# A helical minibinder against a DUF4258 domain-containing protein

The target surface covered by this binder lay near the N-terminus of a DUF4258 domain-containing protein from the FCB group of bacteria. It comprised a short strand, a helix and nearby segments, and was rich in arginine. All structures and outcomes here were computed, with binding judged from a modelled interface rather than measured.

Target sequence: MQNRLKLRRHAHERRFKRDIRRDEIREVLENGEVIEERPEATPFPKYTMLGWTRYGSRPLHVVAADDEEKDVTYVLTVYEPDPDLWTDDFREKRD

Starting binder, 86 residues: QPLSFEDFNRQERLEFARSNIRFLRQNPGLRLTEEQEDTVVENAYDTYDFLRHQYIRNGGRATPEMRELMEAYQELIRLIRELLRQ

The predicted pose of the binder on its target:
């Protein structure tokens, strides 16, 4: 059964401005790698996923939280990580 | 669920845009519930993305009806960004 995605306003604004498609966000959430977790976050644990779209040419970070009771994944924000701010593999911020 | 051309109801979508534009203009200080805001925002952006995709598919051509919808949704998104960010 496929989890429902619900994008928050900020995520909609970012994806629209940066031309990030809903299906690209789903691909990252399904096939990406967790690079940061905030399990103490409320109301739901938050995590950041790294994935690659457009045949590996476009890195994306998706910040999400799962509501297991409603079977919904909330997408809080999405962005293409800035290579000046992130390491070459986009897993960590540069100092 | 993503919109498809077969499921698209132009009259219903136009009324959605116009009613929310009217509401937002008449109630600039009113706070929506999180659920109401999510519904308006999701519908507005998903519908406009659908319209933009159809416009590109048609070679940058729009019927008067499609142009009317695109203009309504552009205005709705403008109001969302200006009024709901306060």
């Amino acid at each position: 059964m496929q989890n429902r995605l619900k994008l928050r306003r900020h995520a909609h604004e970012r994806r629209f401005k940066r031309d990030i498609r809903r299906d690209e966000i789903r691909e990252v959430l399904e096939n990406g790698e967790v690079i940061e977790e905030r399990p103490e976050a409320t109301p739901f644990p938050k995590y950041t996923m790294l994935g690659w779209t457009r045949y590996g040419s476009r890195p994306l970070h998706v910040v999400a939280a799962d509501d297991e009771e409603k079977d919904v994944t909330y997408v809080l924000t999405v962005y293409e990580p800035d290579p000046d701010l992130w390491t070459d593999d986009f897993r960590e911020k540069r100092d | 669920q993503p919109l498809s051309f077969e499921d698209f109801n132009r009259q219903e979508r136009l009324e959605f845009a116009r009613s929310n534009i009217r509401f937002l203009r008449q109630n600039p200080g009113l706070r929506l519930t999180e659920e109401q805001e999510d519904t308006v925002v999701e519908n507005a952006y998903d519908t406009y993305d659908f319209l933009r995709h159809q416009y590109i598919r048609n070679g940058g051509r729009a019927t008067p009806e499609m142009r009317e919808l695109m203009e309504a949704y552009q205005e709705l998104i403008r109001l969302i960004r200006e009024l709901l960010r306060q």

Each trial made replacements in the parent sequence, meaning the best design so far. The starting binder had no reliably modelled position on the target.

## The binder's second and third helices

Trial 1 combined Glu37Tyr, Asp46Glu and Asp49Ser, at second-helix positions with no assignable contacts. It seemed that these left predicted affinity lower. The binder still did not dock convincingly, so no contacts explained the drop.

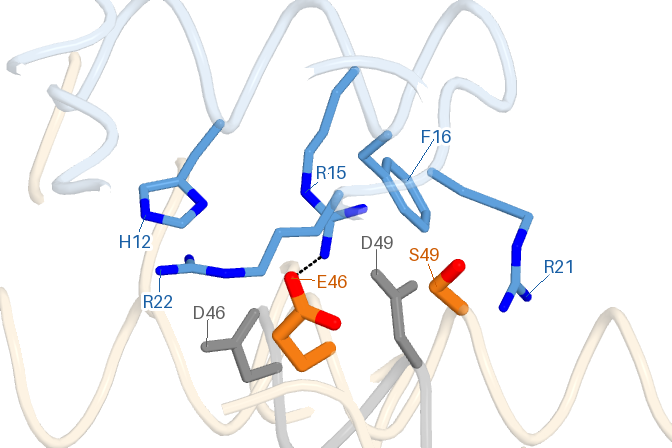
Asp46Glu and Asp49Ser near target His12, Arg15, Phe16, Arg21 and Arg22, with old side chains gray, new ones orange and target residues blue. Only one of the repeated predictions is pictured each time, with dashes for its possible hydrogen bonds; the text follows the consensus of the predictions, so the two can differ.

Trial 2 paired Asp46Glu with Asp49Phe, again without known contacts. The pair was evaluated for predicted binding, and the call was unfavorable. Placement remained uncertain. Both trials had removed an acid at position 49, possibly a cost against so basic a surface, but both also shared Asp46Glu.

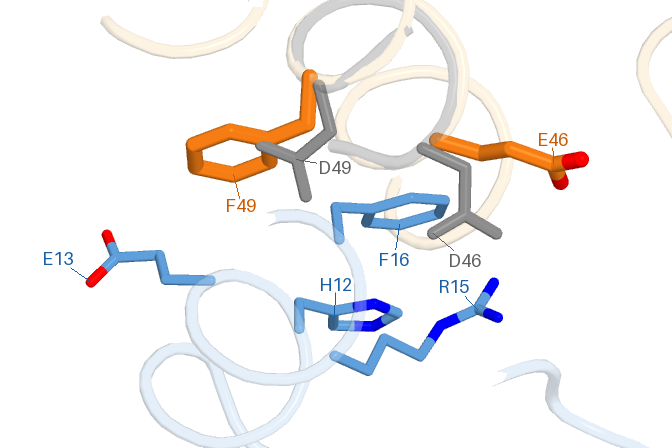
Asp49Phe and Asp46Glu near target His12, Glu13, Arg15 and Phe16, with the old binder laid onto the new pose.

Trial 3 brought Val41Phe and Tyr48Met to the second helix and Ile80Leu to the third, none with established partners. Together they helped predicted binding and were kept. A credible complex emerged, with Phe41 against target Arg9, Met48 against target Phe16 and Leu80 making no consistent contact. The two nonpolar contacts plausibly seated the helix, though no replacement was tested alone.

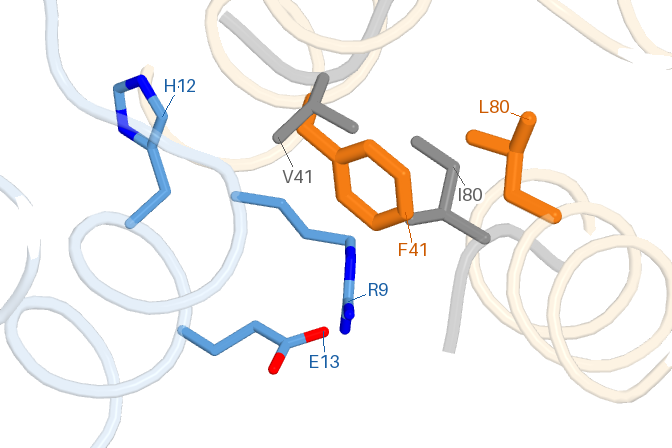
Val41Phe and Ile80Leu near target Arg9, His12 and Glu13.

## Along the target from Arg8 to Asp19

Trial 4 made Glu34Gly and Arg52Phe. Glu34 had leaned on target Arg8 and formed a salt bridge with it. Arg52 had rested against target Phe16 and Asp19, hydrogen bonding to the former's backbone and pairing with the latter's charge. Introducing both replacements lowered predicted binding sharply, and the binder no longer settled in place. Neither new residue could supply those polar side-chain interactions, and glycine may also have weakened the helix.

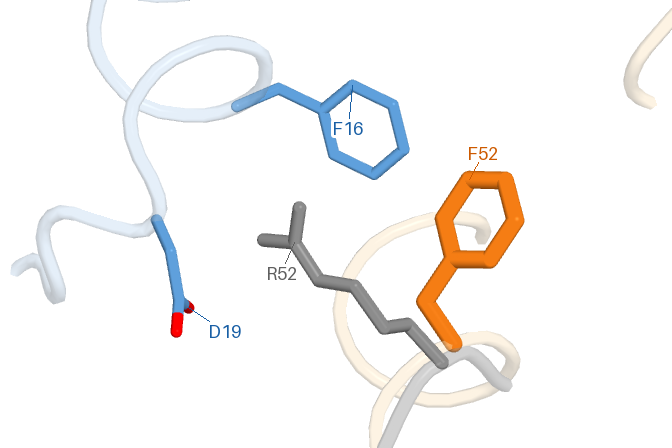
Arg52Phe near target Phe16 and Asp19, with the variant laid onto the earlier pose.

Trial 5 made Glu34Gln alone, at the glutamate paired with target Arg8. The variant performed far better than the parent sequence in the prediction and replaced it. Gln34 still lay against Arg8, without the salt bridge. That charge pair was evidently dispensable, perhaps because binder Asp38 also engaged Arg8, but the contacts did not explain so large a gain.

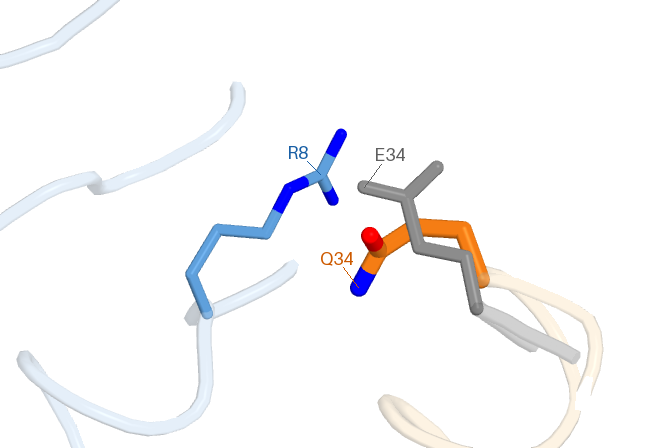
Glu34Gln beside target Arg8.

Trial 6 lengthened that other Arg8 partner with Asp38Glu. The predicted verdict was strongly unfavorable. Glu38 kept the salt bridge and binder His53 reached target Arg21, but Gln34 left Arg8 and binder Glu37 lost its salt bridge to target Arg9. The extra methylene probably shifted the helix.

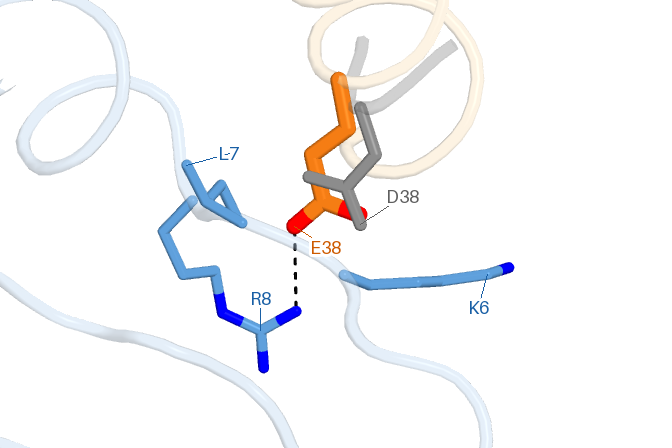
Asp38Glu near target Lys6, Leu7 and Arg8.

Trial 7 made Tyr45Arg, where the tyrosine had nestled against target His12, Glu13 and Phe16. It appeared to leave predicted affinity much lower, with no dependable docking. A broad ring likely suited this patch better than a flexible cation close to the target's arginines.

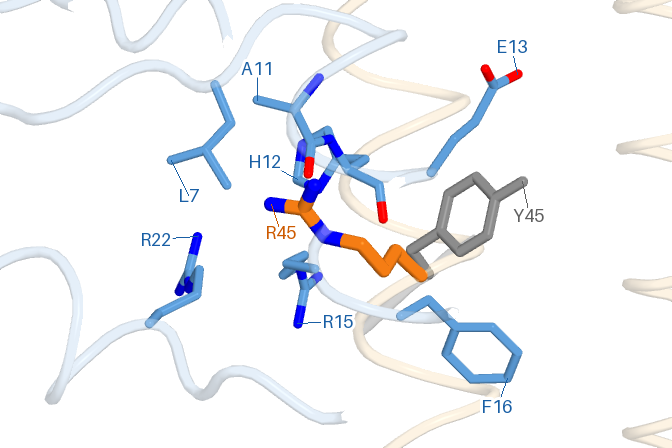
Tyr45Arg near target His12, Glu13 and Phe16, with the variant laid onto the earlier pose.

Trial 8 tested Arg52Ile alone, at the arginine linking target Phe16 and Asp19. On evaluation, the computed call was heavily unfavorable. Ile52 still touched Phe16 but lost the backbone hydrogen bond and all contact with Asp19, suggesting that nonpolar contact could not substitute for the guanidinium group.

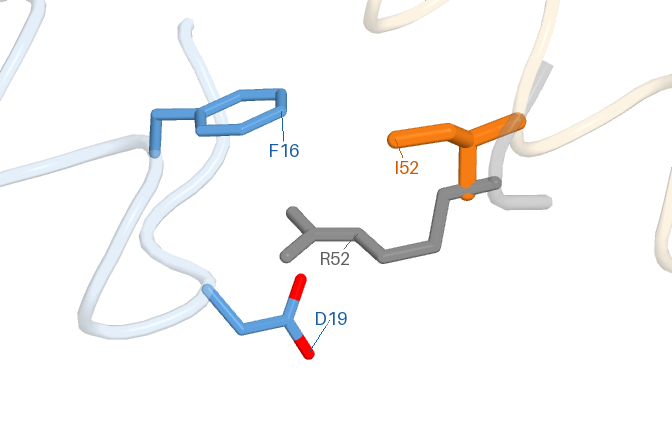
Arg52Ile beside target Phe16 and Asp19.

Trial 9 combined Phe41Tyr and His53Tyr. Phe41 had lain against target Arg9, while His53 had only grazed target Asp19 and Arg21. The pair hurt predicted binding. Tyr41 added target His12 to its contacts, Tyr53 had no lasting partner, and binder Asp49 was no longer close to the like charge of Asp19. These changes did not account for the decline.

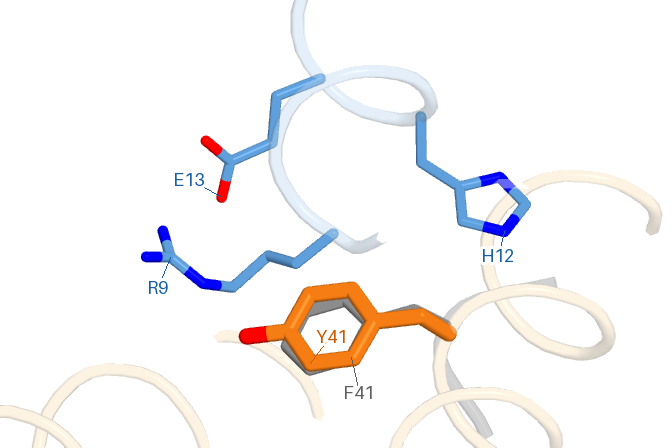
Phe41Tyr near target Arg9, His12 and Glu13.

Trial 10 made Glu35Phe, Met48Lys and Arg52Val. Glu35 had brushed target Lys6, Met48 had covered target Phe16, and Arg52 had held both Phe16 and Asp19. Introducing the three cut predicted binding severely and left the placement unresolved. Losing Arg52 may have sufficed, given trial 8, and lysine was probably a poor neighbor for Phe16.

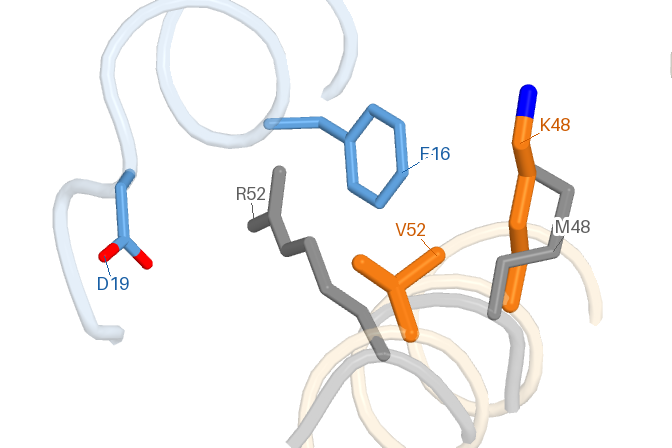
Arg52Val and Met48Lys near target Phe16 and Asp19, with the variant laid onto the earlier pose.

## The binder's C-terminus and the charged rim

Trial 11 paired Ile77Leu in the third helix with Leu84Pro in the loop beyond it. Ile77 had no regular target contact, and Leu84 had touched target Arg9. The variant outperformed the parent sequence in the prediction and was carried forward. Neither new residue held the target steadily. Binder Glu37 traded its Arg9 salt bridge for close packing, and salt bridges from binder Asp49 to target Arg15 and binder Arg81 to target Glu13 disappeared. The contacts left the gain unexplained, though proline may have restrained the tail.

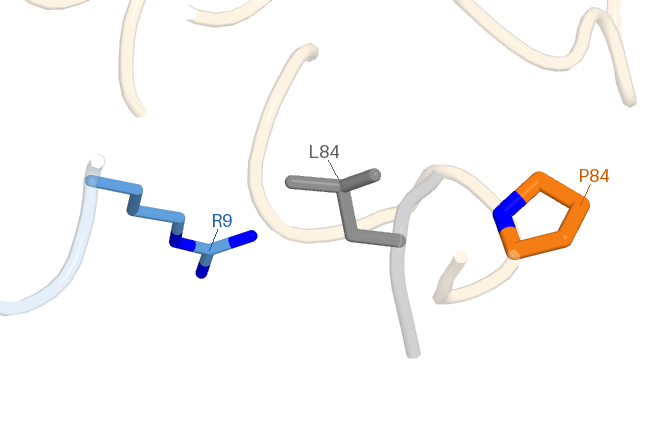
Leu84Pro near target Arg9.

Trial 12 made Asp38Glu, Glu42Lys and Asp49Ala. Asp38 had paired with target Arg8, and Glu42 with target Arg22 while also touching His12. Asp49 had lain against target Phe16, near the like charge of Asp19. The predicted verdict was very unfavorable, and no trustworthy complex formed. Asp38Glu had already been costly alone, and a lysine facing Arg22 likely added repulsion.

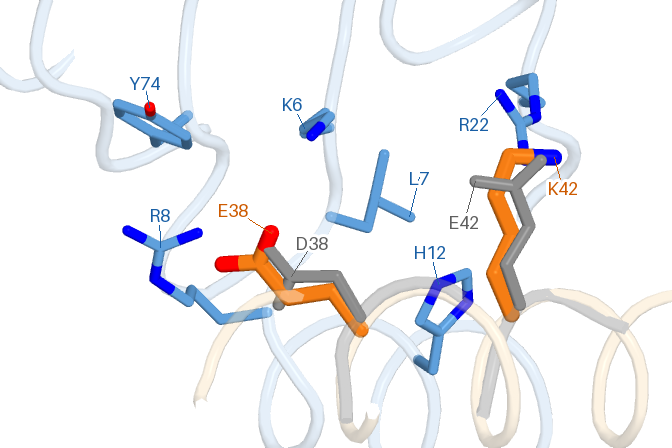
Glu42Lys and Asp38Glu near target Arg8, His12 and Arg22, with the variant laid onto the earlier pose.

Trial 13 combined first-helix Gln11Glu with His53Tyr and Ile56Arg. Of the old residues, only His53 had a steady contact, a hydrogen bond to target Asp19. The set seemed to leave predicted affinity about where it was, and was not kept. Arg56 bridged to Asp19, while Glu11 and Tyr53 found no partner. Binder Asp49 regained target Arg15 but left Phe16, and binder Glu42 and Asp46 lost salt bridges to Arg22 and Arg15 respectively. Gains and losses may have cancelled.

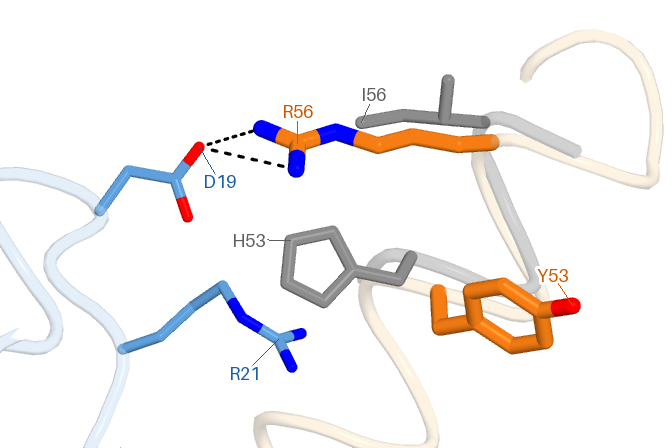
His53Tyr and Ile56Arg near target Asp19 and Arg21.

Trial 14 made Asp46Tyr, Ile56Arg and Arg81Gly. Asp46 had paired with target Arg15 and Arg22, Ile56 had no stable partner, and Arg81 had skimmed target Arg9. The computed call on this set was favorable, and it became the parent sequence. Tyr46 only brushed Arg22, but Arg56 bridged to target Asp19 and the Gly81 backbone hydrogen bonded to Arg9. Binder Glu37 recovered its Arg9 salt bridge, and Phe41 spread onto target His12 and Glu13. Asp49 drew away from Phe16 and Asp19, while Arg52 stayed paired with Asp19 but less closely packed. Removing a positive charge beside Arg9 may have helped, though the credit could not be divided.

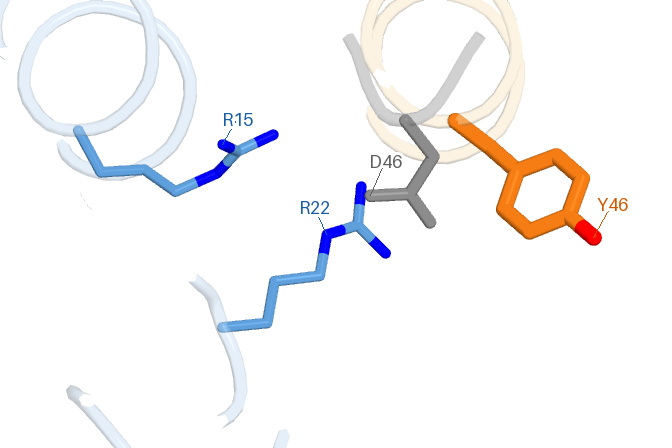
Asp46Tyr near target Arg15 and Arg22.

Trial 15 made Tyr45Leu, Arg52Tyr and Arg56Ile. Tyr45 had spanned target His12, Glu13 and Phe16, Arg52 had gripped Phe16, and both arginines had paired with Asp19. The replacements hurt predicted binding badly, leaving no well-defined docking. Losing the central ring and both salt bridges to Asp19 was the likely cause.

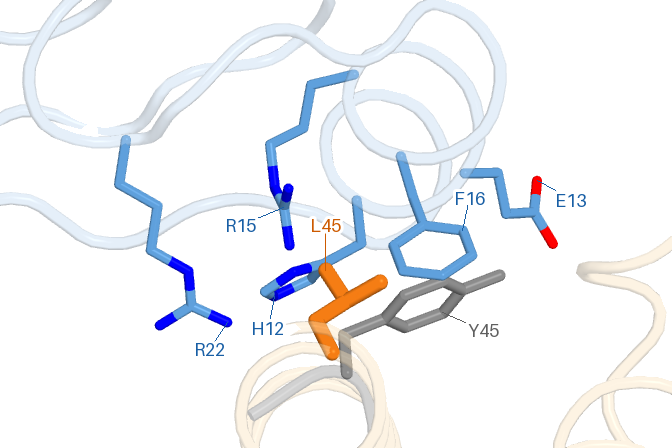
Tyr45Leu near target His12, Glu13 and Phe16, with the variant laid onto the earlier pose.

Trial 16 combined Arg56Lys, Glu82Asn and Leu83Lys. Arg56 had paired with target Asp19, Glu82 had grazed target Arg9, and the Leu83 backbone had hydrogen bonded to Arg9. Introducing them lowered predicted binding. Lys56 kept its salt bridge, but Asn82 and Lys83 lost touch with Arg9. Contacts from binder Phe41, Glu42 and Asp49 to target Glu13, His12 and Arg22, respectively, also lapsed. A more positive tail may have been repelled by Arg9.

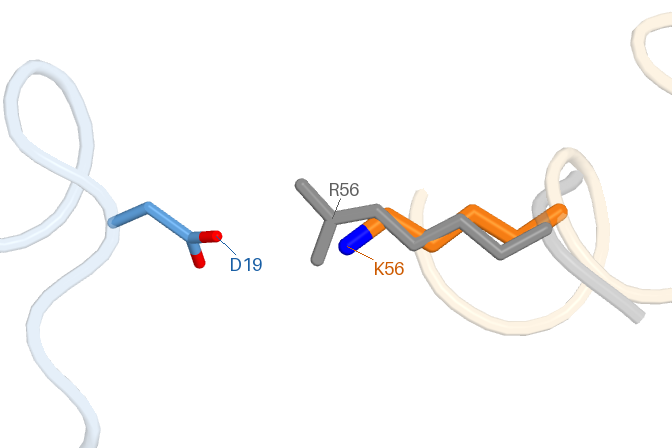
Arg56Lys beside target Asp19.

## The resulting interface

The best design came from trial 14, with a confidently modelled interface and far better predicted binding than the start. It carried Glu34Gln, Val41Phe, Asp46Tyr, Tyr48Met, Ile56Arg, Ile77Leu, Ile80Leu, Arg81Gly and Leu84Pro.

Final binder: QPLSFEDFNRQERLEFARSNIRFLRQNPGLRLTQEQEDTVFENAYYTMDFLRHQYRRNGGRATPEMRELMEAYQELLRLLGELPRQ

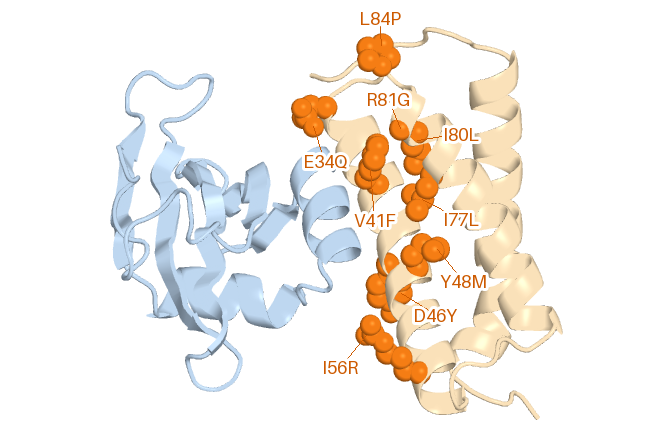
The final complex, with the target pale blue, the binder pale orange and side chains that differ from the start as orange spheres.

The predictions favored a binder helix with an aromatic and nonpolar center, where Phe41, Tyr45 and Met48 covered target Arg9, His12, Glu13 and Phe16. Binder acids met the surrounding target arginines: Glu37 at Arg9, Asp38 at Arg8, Glu42 at Arg22, and Asp49 at Arg15 and Arg22. Neutral Gln34 was preferred to another acid beside Arg8. At the far end, binder Arg52 bonded to the Phe16 backbone and shared Asp19 with Arg56. The binder's tail offered Arg9 backbone hydrogen bonds from positions 80, 81, 83 and 84, while its Arg85 paired with target Glu13.

The clearest things to avoid, each predicted to be costly alone, were lengthening Asp38, putting arginine in place of Tyr45, and exchanging Arg52 for a nonpolar side chain. Combined replacements also argued, less firmly, against lysine at binder positions 42, 48 and 83 and against removing the acid at position 49.